A phenylalanine on a helix near the target's N-terminus stood out in this site, with side chains from both binder helices gathered around it. The target was a nucleotidyltransferase domain-containing protein from Chloroflexota, and the binder was a 69-residue minibinder. All structures and binding outcomes here were computed, with no measurements behind them.

Target sequence: MPVRIGFAEYRSQLLRQELERVLEELPGLGALKVILLGDVLTGDVKPSSILELIIVQETEDSYLDRIDFFLSHLRPTVGIDISVYTPDEFANIEGQNLFVSKALKDEGLLYEV

Starting binder: LDNMENYTEPDKLALDVMKLQDIIALIKNRYIRKYLEKNGDTEGLKKADEAMAEIRRIGDKIVDILENA

Folding the sequences together gives this model.
């Protein structure tokens, strides 16, 4: 019988529950890849931690419209930081960003068509 | 997930701090970042990221105080 959990553990459970929901919805919204970054990936979750995701989408929308599209449909209940790239844009970033490269090696790729 | 019967008043305040941080993070990501990127304001983007990091640091400190109350 649990009496009380710490806030870091509470936050971790909350973020992982929201991540699971978001991952179920993203393919239907046109996501081609979803990459997890940050504290949930590394496991160093604090009360202030948020979800950090990269989404790959084939689109002609501006960057601003891409983010608005996903946030308006996902309606996240926790703080979330998303970046949305086309396949060509992501290919350029993948080779140059050490955080992205490390996330891919650390099993941060959560979904791919 | 939420068993509020086991949470003290300081615990409930700590949960509110986390909710406030979530609101700020969503405002930053959706509105502030959007505006600064539209205007090409790379220094402003860096300042916004630094401000968010400080908000998180302060929030973690407050939650730690409340957790030990």

That phenylalanine, target F7, touched binder D11, A14, L15, M18, V63 and E67. Binder D11 and D22 formed salt bridges with target R4 and R11, while binder D60 hydrogen-bonded to target S48. The far end of the binder's first helix reached target L64 and D68. Each step applied one or two swaps to the incumbent, the best binder so far, and was ranked against it.

Step 1 paired N6V with A14M. Binder N6, in a loop, had grazed target P2, V3 and R4, and A14, on the first helix, had rested against target F7. The predicted outcome was a large loss of affinity. The variant could not be placed reliably on the target. Methionine may have crowded F7, but the effects of the two swaps could not be separated.

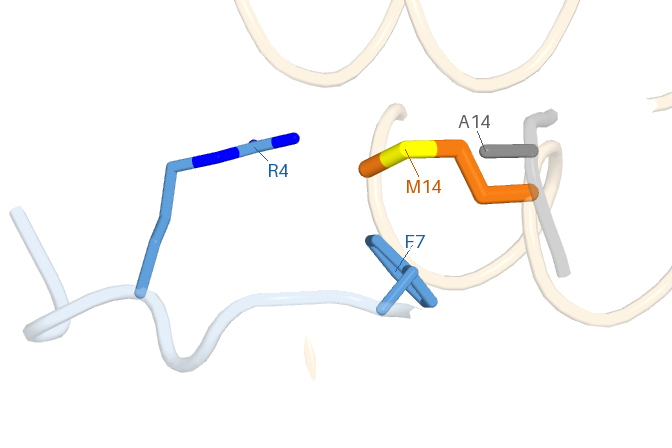
A14M beside target R4 and F7, with the old side chain gray, the new one orange and target residues blue. The close-ups each come from a single predicted structure, whose polar contacts are dashed; a bond that most other predictions lack is treated as absent in the text.

Step 2 made D2R at a binder loop position with no lasting target contact. With this swap, predicted binding stayed about where it was. Arginine found no partner either, which probably explained why reversing the charge mattered so little.

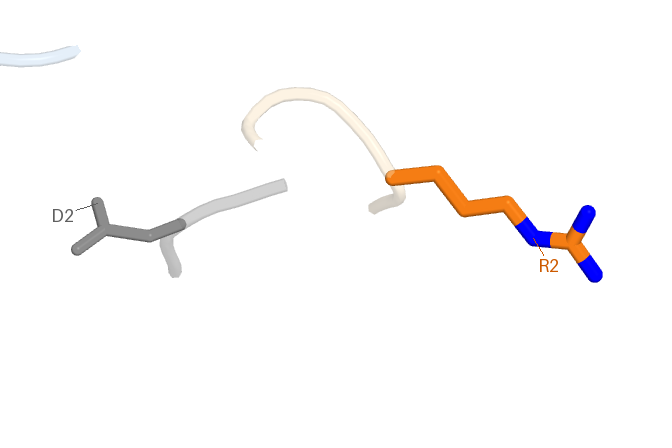
D2R, with the old binder overlaid on the new pose and no target residue near enough to draw.

Step 3 tried N29I on the first helix, where asparagine had hydrogen-bonded to the backbone of target I80. The swap stabilized the modelled complex. Isoleucine lay against target I67, L71 and D81, and binder K34 gained contact with target D68. Covering this largely nonpolar patch was apparently worth more than the hydrogen bond. N29I was carried forward.

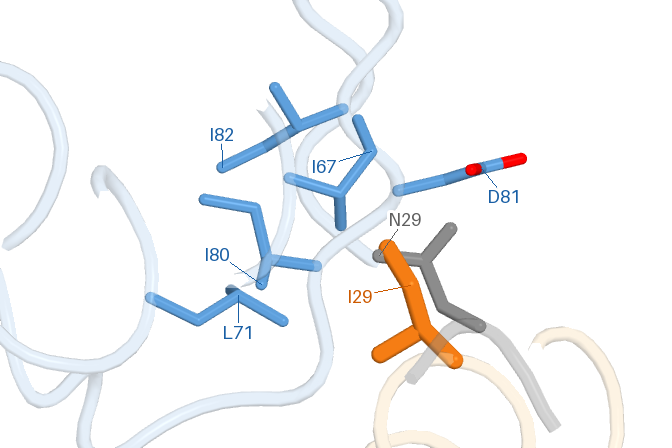
N29I with target I67, L71, I80, D81 and I82.

Step 4 made A14V, enlarging the binder alanine next to target F7. The swap likely disfavored complex formation. Valine still touched F7, but binder V63 lost that ring and binder K34 lost its packing against target D68. The branched side chain may have shifted how the helices were seated.

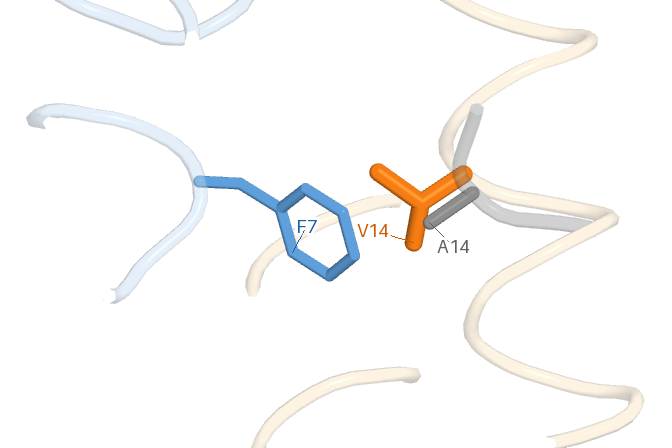
A14V with target F7.

Step 5 combined A14V with M18I on the first helix. The alanine had touched target F7, and the methionine had spanned target F7, Y10, R11 and P47. The prediction was a steep drop in affinity, and no dependable bound structure emerged. Since A14V alone had cost less, the shorter, branched isoleucine probably added harm by failing to match methionine's flexible reach.

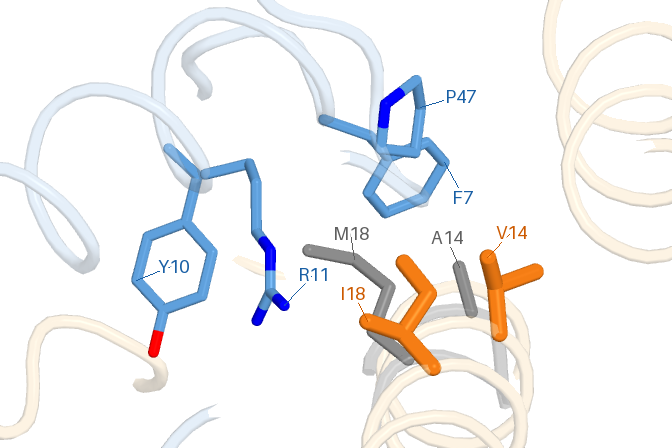
M18I and A14V with target F7, Y10, R11 and P47.

Step 6 introduced D22Y and L26F in the middle of the first helix. Binder D22 had paired with target R11, touched V78 and hydrogen-bonded to the G79 backbone, while binder L26 had covered target V78 and G79. With both swaps, predicted binding fell sharply, and the binder's placement became uncertain. Losing the salt bridge, forcing two rings against the target loop, or both could have been responsible.

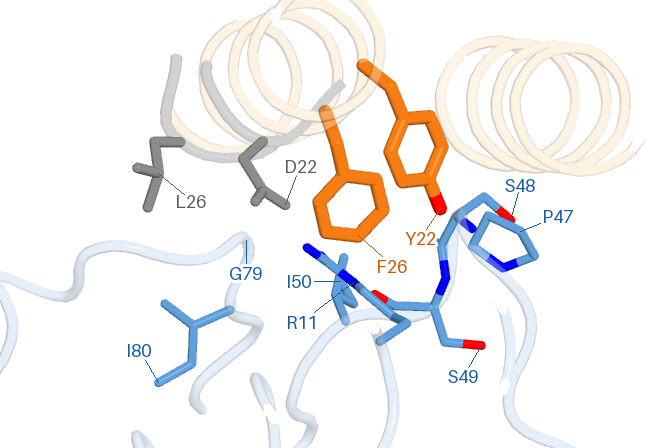
D22Y and L26F overlaid on the earlier design's pose, with target R11, P47, S48, S49, I50, G79 and I80.

Step 7 tested L15W, replacing a first-helix leucine that lay against target F7 and Y10. The swap destabilized the computed complex. Tryptophan kept both partners, but binder L26 lost target V78 while binder K34 picked up target L64. The bulky double ring may have nudged the helix out of position.

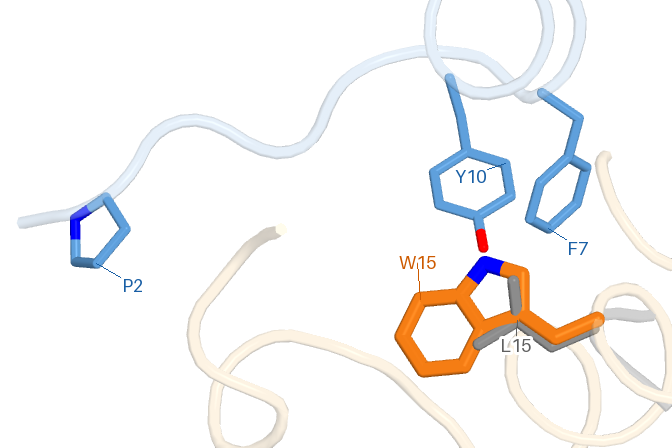
L15W with target P2, F7 and Y10.

Step 8 made L1R at the binder's N-terminus, where leucine had touched target Y10 and L14. The swap likely left complex formation unaffected. Arginine held no persistent contact, suggesting that the leucine's packing had contributed little.

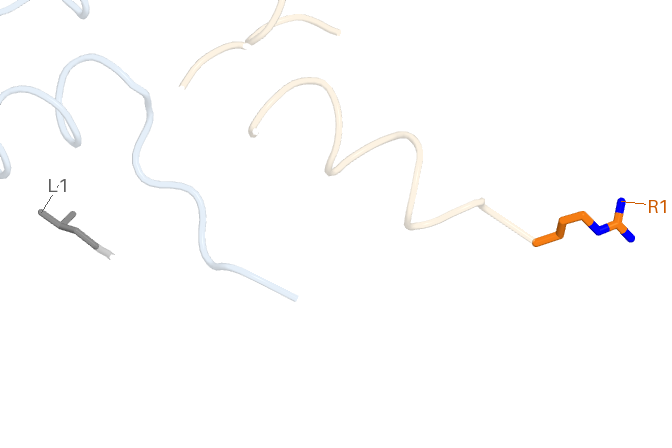
L1R, with the old binder overlaid on the new pose and no target residue within drawing range.

Step 9 tried K28Y at a first-helix position that had no regular partner on the target. The predicted outcome was a gain of affinity. Tyrosine had no such partner either. Elsewhere, binder T8 reached target R4, binder L66 made a backbone hydrogen bond with that arginine, and binder L26 reached target P76. Binder I29 and R56 lost target I67 and I50, respectively. Direct contacts did not explain the gain, though an effect on the binder's own shape was possible. K28Y joined N29I in the incumbent.

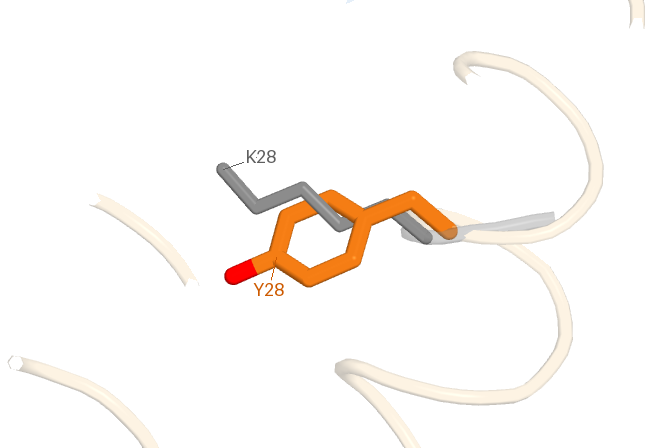
K28Y, with no target residue close enough to show.

Step 10 made L1Q, replacing the terminal leucine that now touched target Y10, Q13 and L14. With glutamine there, predicted binding held roughly level. Those contacts lapsed, and binder R56 gained a backbone hydrogen bond with target S48. The tip of the binder again appeared to matter little.

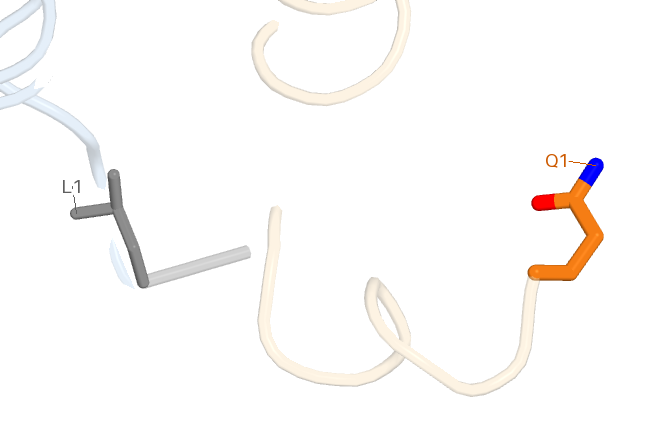
L1Q, with the old binder superimposed on the new pose and no target residue near enough to show.

Step 11 paired L1M with K34R. Binder L1 had touched target Y10, Q13 and L14, and K34, late in the first helix, had formed a salt bridge with target D68. The pair left the modelled complex about as stable as before. Methionine settled on nothing, while arginine bridged to target D65, packed against L64 and hydrogen-bonded to its backbone. Binder I29 regained target I67, but some contacts with target R4 disappeared. Gains and losses may have cancelled.

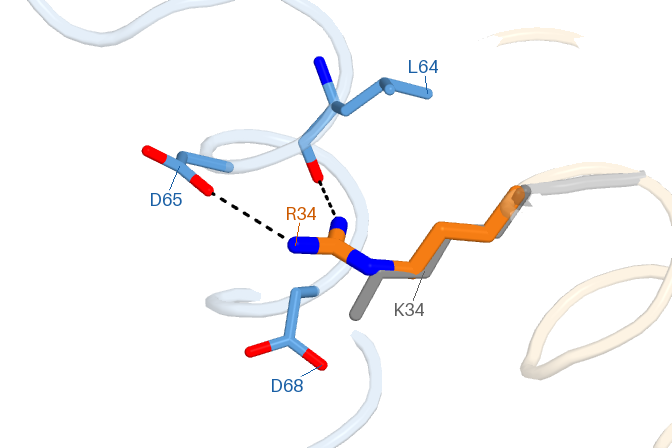
K34R with target L64, D65 and D68.

Step 12 combined R30Q on the first helix with A51I on the second. The arginine had only brushed target L71, R75 and P76, and the alanine had made no lasting target contact. The pair likely disfavored complex formation. Glutamine met target L71, isoleucine stayed off the interface, and binder R33 paired with target D81. However, binder L26 lost target P76 and V78, and binder T8 lost target R4. That looser packing may have been the cost, though neither swap was tested alone.

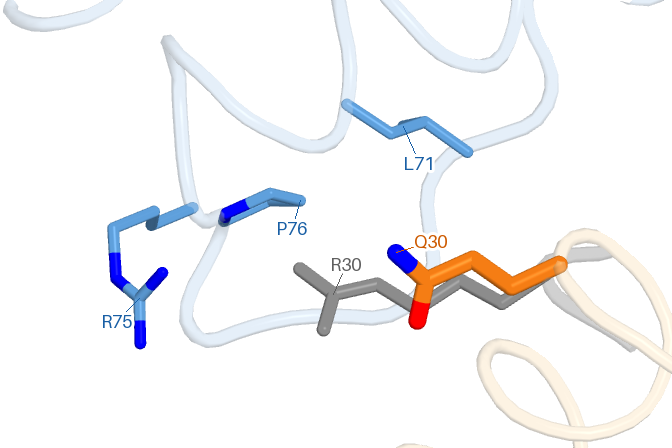
R30Q with target L71, R75 and P76.

Step 13 introduced Q21Y and K34E on the first helix. The glutamine had skimmed target S48, and the lysine had paired with target D68. The prediction was a large loss of affinity. Tyrosine lay against S48 and glutamate against target L64, while binder I29 lost target L71 and binder E37 lost L64. A new bridge from binder R33 to target D81 did not compensate. An acid near target D65 and D68 was plausibly unfavorable, but the tyrosine could also have contributed.

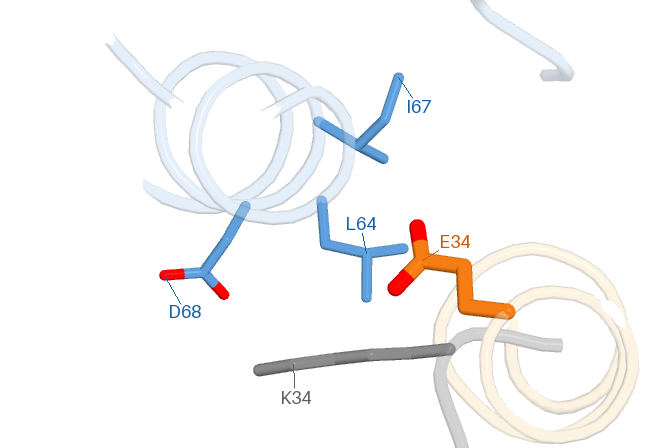
K34E with target L64, I67 and D68.

Step 14 tested L15F, where binder leucine now touched target I5, F7 and Y10. With this swap, predicted binding hardly moved. Phenylalanine kept F7 and Y10, although binder M18 lost target R11, and binder T8 and L66 lost target R4. The position seemed to accommodate a single ring more easily than tryptophan, without profiting from it.

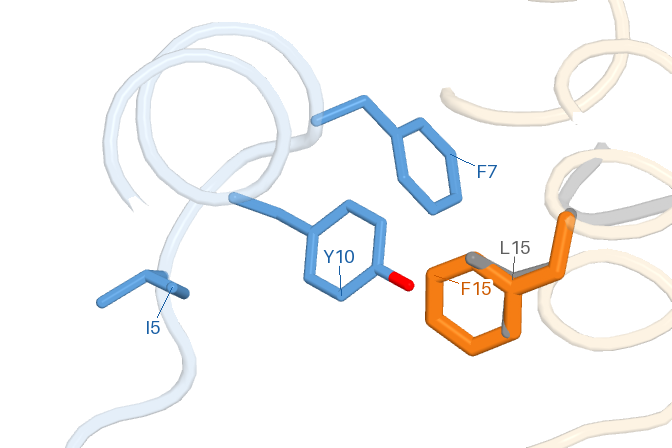
L15F with target I5, F7 and Y10.

Step 15 paired A14I with E37M, near opposite ends of the first helix. The alanine had touched target F7, and the glutamate target L64. Together the swaps stabilized the predicted complex. Isoleucine stayed on F7, methionine covered both target Y63 and L64, and binder I29 regained target I67. Binder T8 and D11 lost packing against target R4, as did V63 against F7. Methionine plausibly suited its nonpolar neighbors better than glutamate had, but the credit could not be assigned to either swap. Both were carried forward.

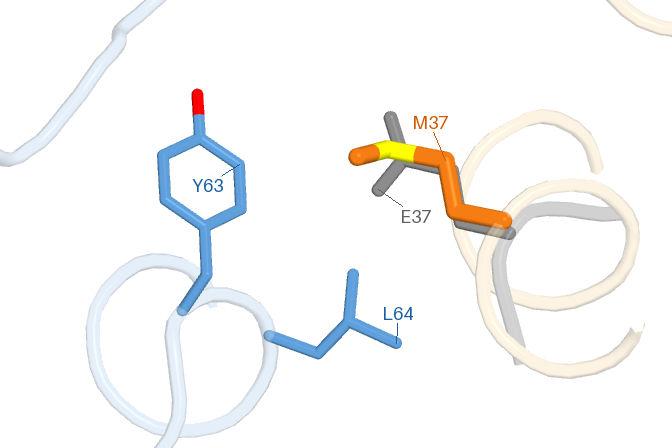
E37M with target Y63 and L64.

Step 16 made I29N, restoring asparagine where binder isoleucine had contacted target I67, L71 and D81. The swap was predicted to disfavor complex formation strongly. Asparagine touched D81 and recovered the hydrogen bond to the target I80 backbone, but left I67 and L71. Binder R30 gained a salt bridge with target D68, while binder M18 lost target F7. As in step 3, nonpolar coverage seemed to outweigh the polar bond.

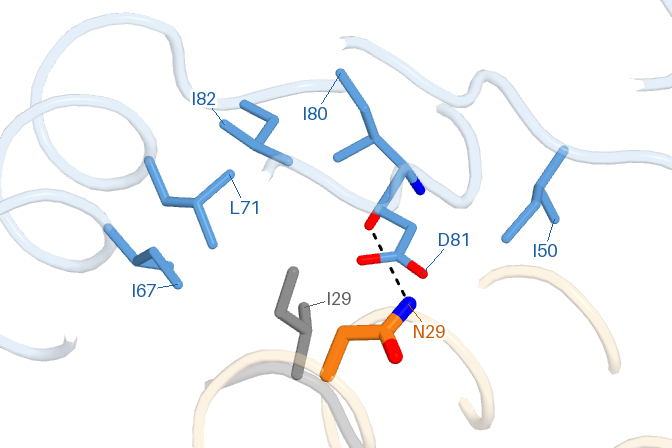
I29N with target I50, I67, L71, I80, D81 and I82.

Step 17 tried L26V, shortening a binder side chain that had lain across target P76, V78 and G79. The predicted outcome was a loss of affinity. Valine only just reached V78, and binder I29 lost target L71, although binder R30 picked up target L71 and S72. Leucine's extra length was probably needed to reach the loop.

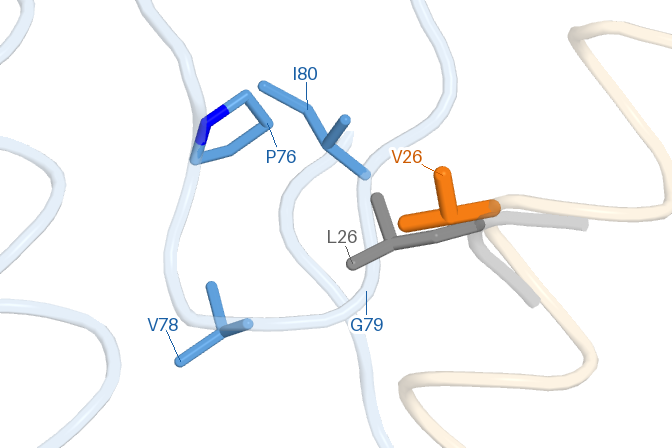
L26V with target P76, V78, G79 and I80.

Step 18 combined R56V and D60E on the second helix. Both old residues had touched target S48, and the aspartate had also contacted target K46 and hydrogen-bonded to the serine's side chain and backbone. With these swaps, predicted binding went down. Valine scarcely reached S48, and glutamate kept the side-chain bond but not the backbone one. Binder E67 also lost its bond to the target F7 backbone. The longer acid may have fitted the loop less well, though the arginine's removal could have mattered too.

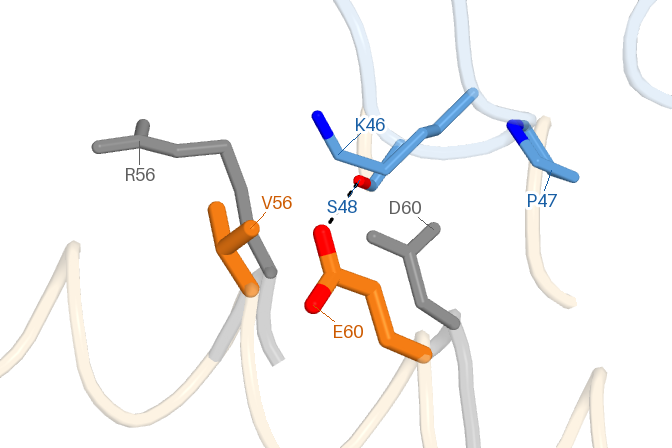
D60E and R56V with target K46, P47 and S48.

Step 19 paired Y7L with I29E. Binder Y7, in the loop, had grazed target Y10, and binder I29 had rested on target I67, L71 and D81. The pair likely disfavored complex formation. Leucine made no sustained contact, and glutamate sat near the like-charged D81, while binder R30 took up L71. Repulsion and lost nonpolar packing were plausible causes, although Y7L could not be excluded.

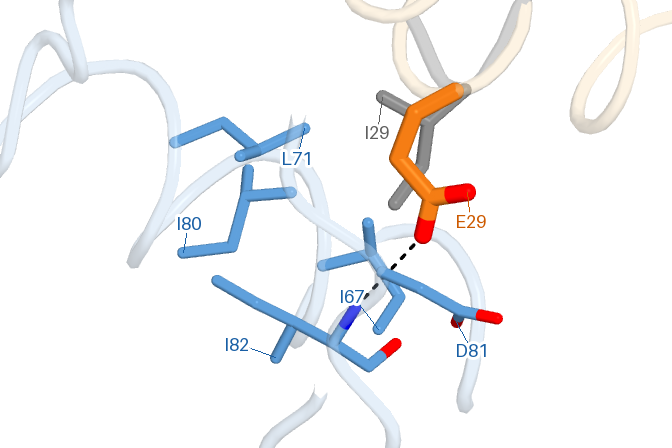
I29E with target I67, L71, I80, D81 and I82.

The best design was the incumbent from step 15, carrying A14I, K28Y, N29I and E37M. It ranked far above the start in predicted binding, and its interface was modelled with confidence.

Final binder: LDNMENYTEPDKLILDVMKLQDIIALIYIRYIRKYLMKNGDTEGLKKADEAMAEIRRIGDKIVDILENA

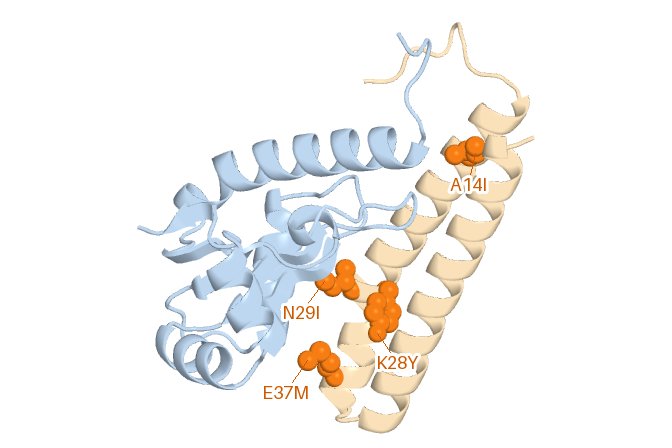
The whole final complex, with the target pale blue, the binder pale orange and side chains that differ from the start as orange spheres.

Overall, the predictions favored nonpolar side chains along the binder's first helix. The clearest case was isoleucine at 29, against target I67 and L71. Leucine at 26 covered the target loop from P76 to G79, while methionine at 18 and leucine or phenylalanine at 15 met target F7 and Y10. Isoleucine at 14 and methionine at 37 were favored as a pair, and tyrosine at 28 helped without a steady contact. Around this packing, the best design kept binder D11 and D22 opposite target R4 and R11, a positive side chain at 34 near target D68, and binder D60 and E67 bonded to target S48 and the F7 backbone. Binder positions 1 and 2 tolerated every swap tried.

The predictions argued against asparagine at binder position 29, valine at 14 or 26, and tryptophan at 15. On the weaker evidence of paired swaps, they also discouraged acids at 29 or 34, methionine at 14, isoleucine at 18, aromatic rings at 22 and 26, and a longer acid at 60.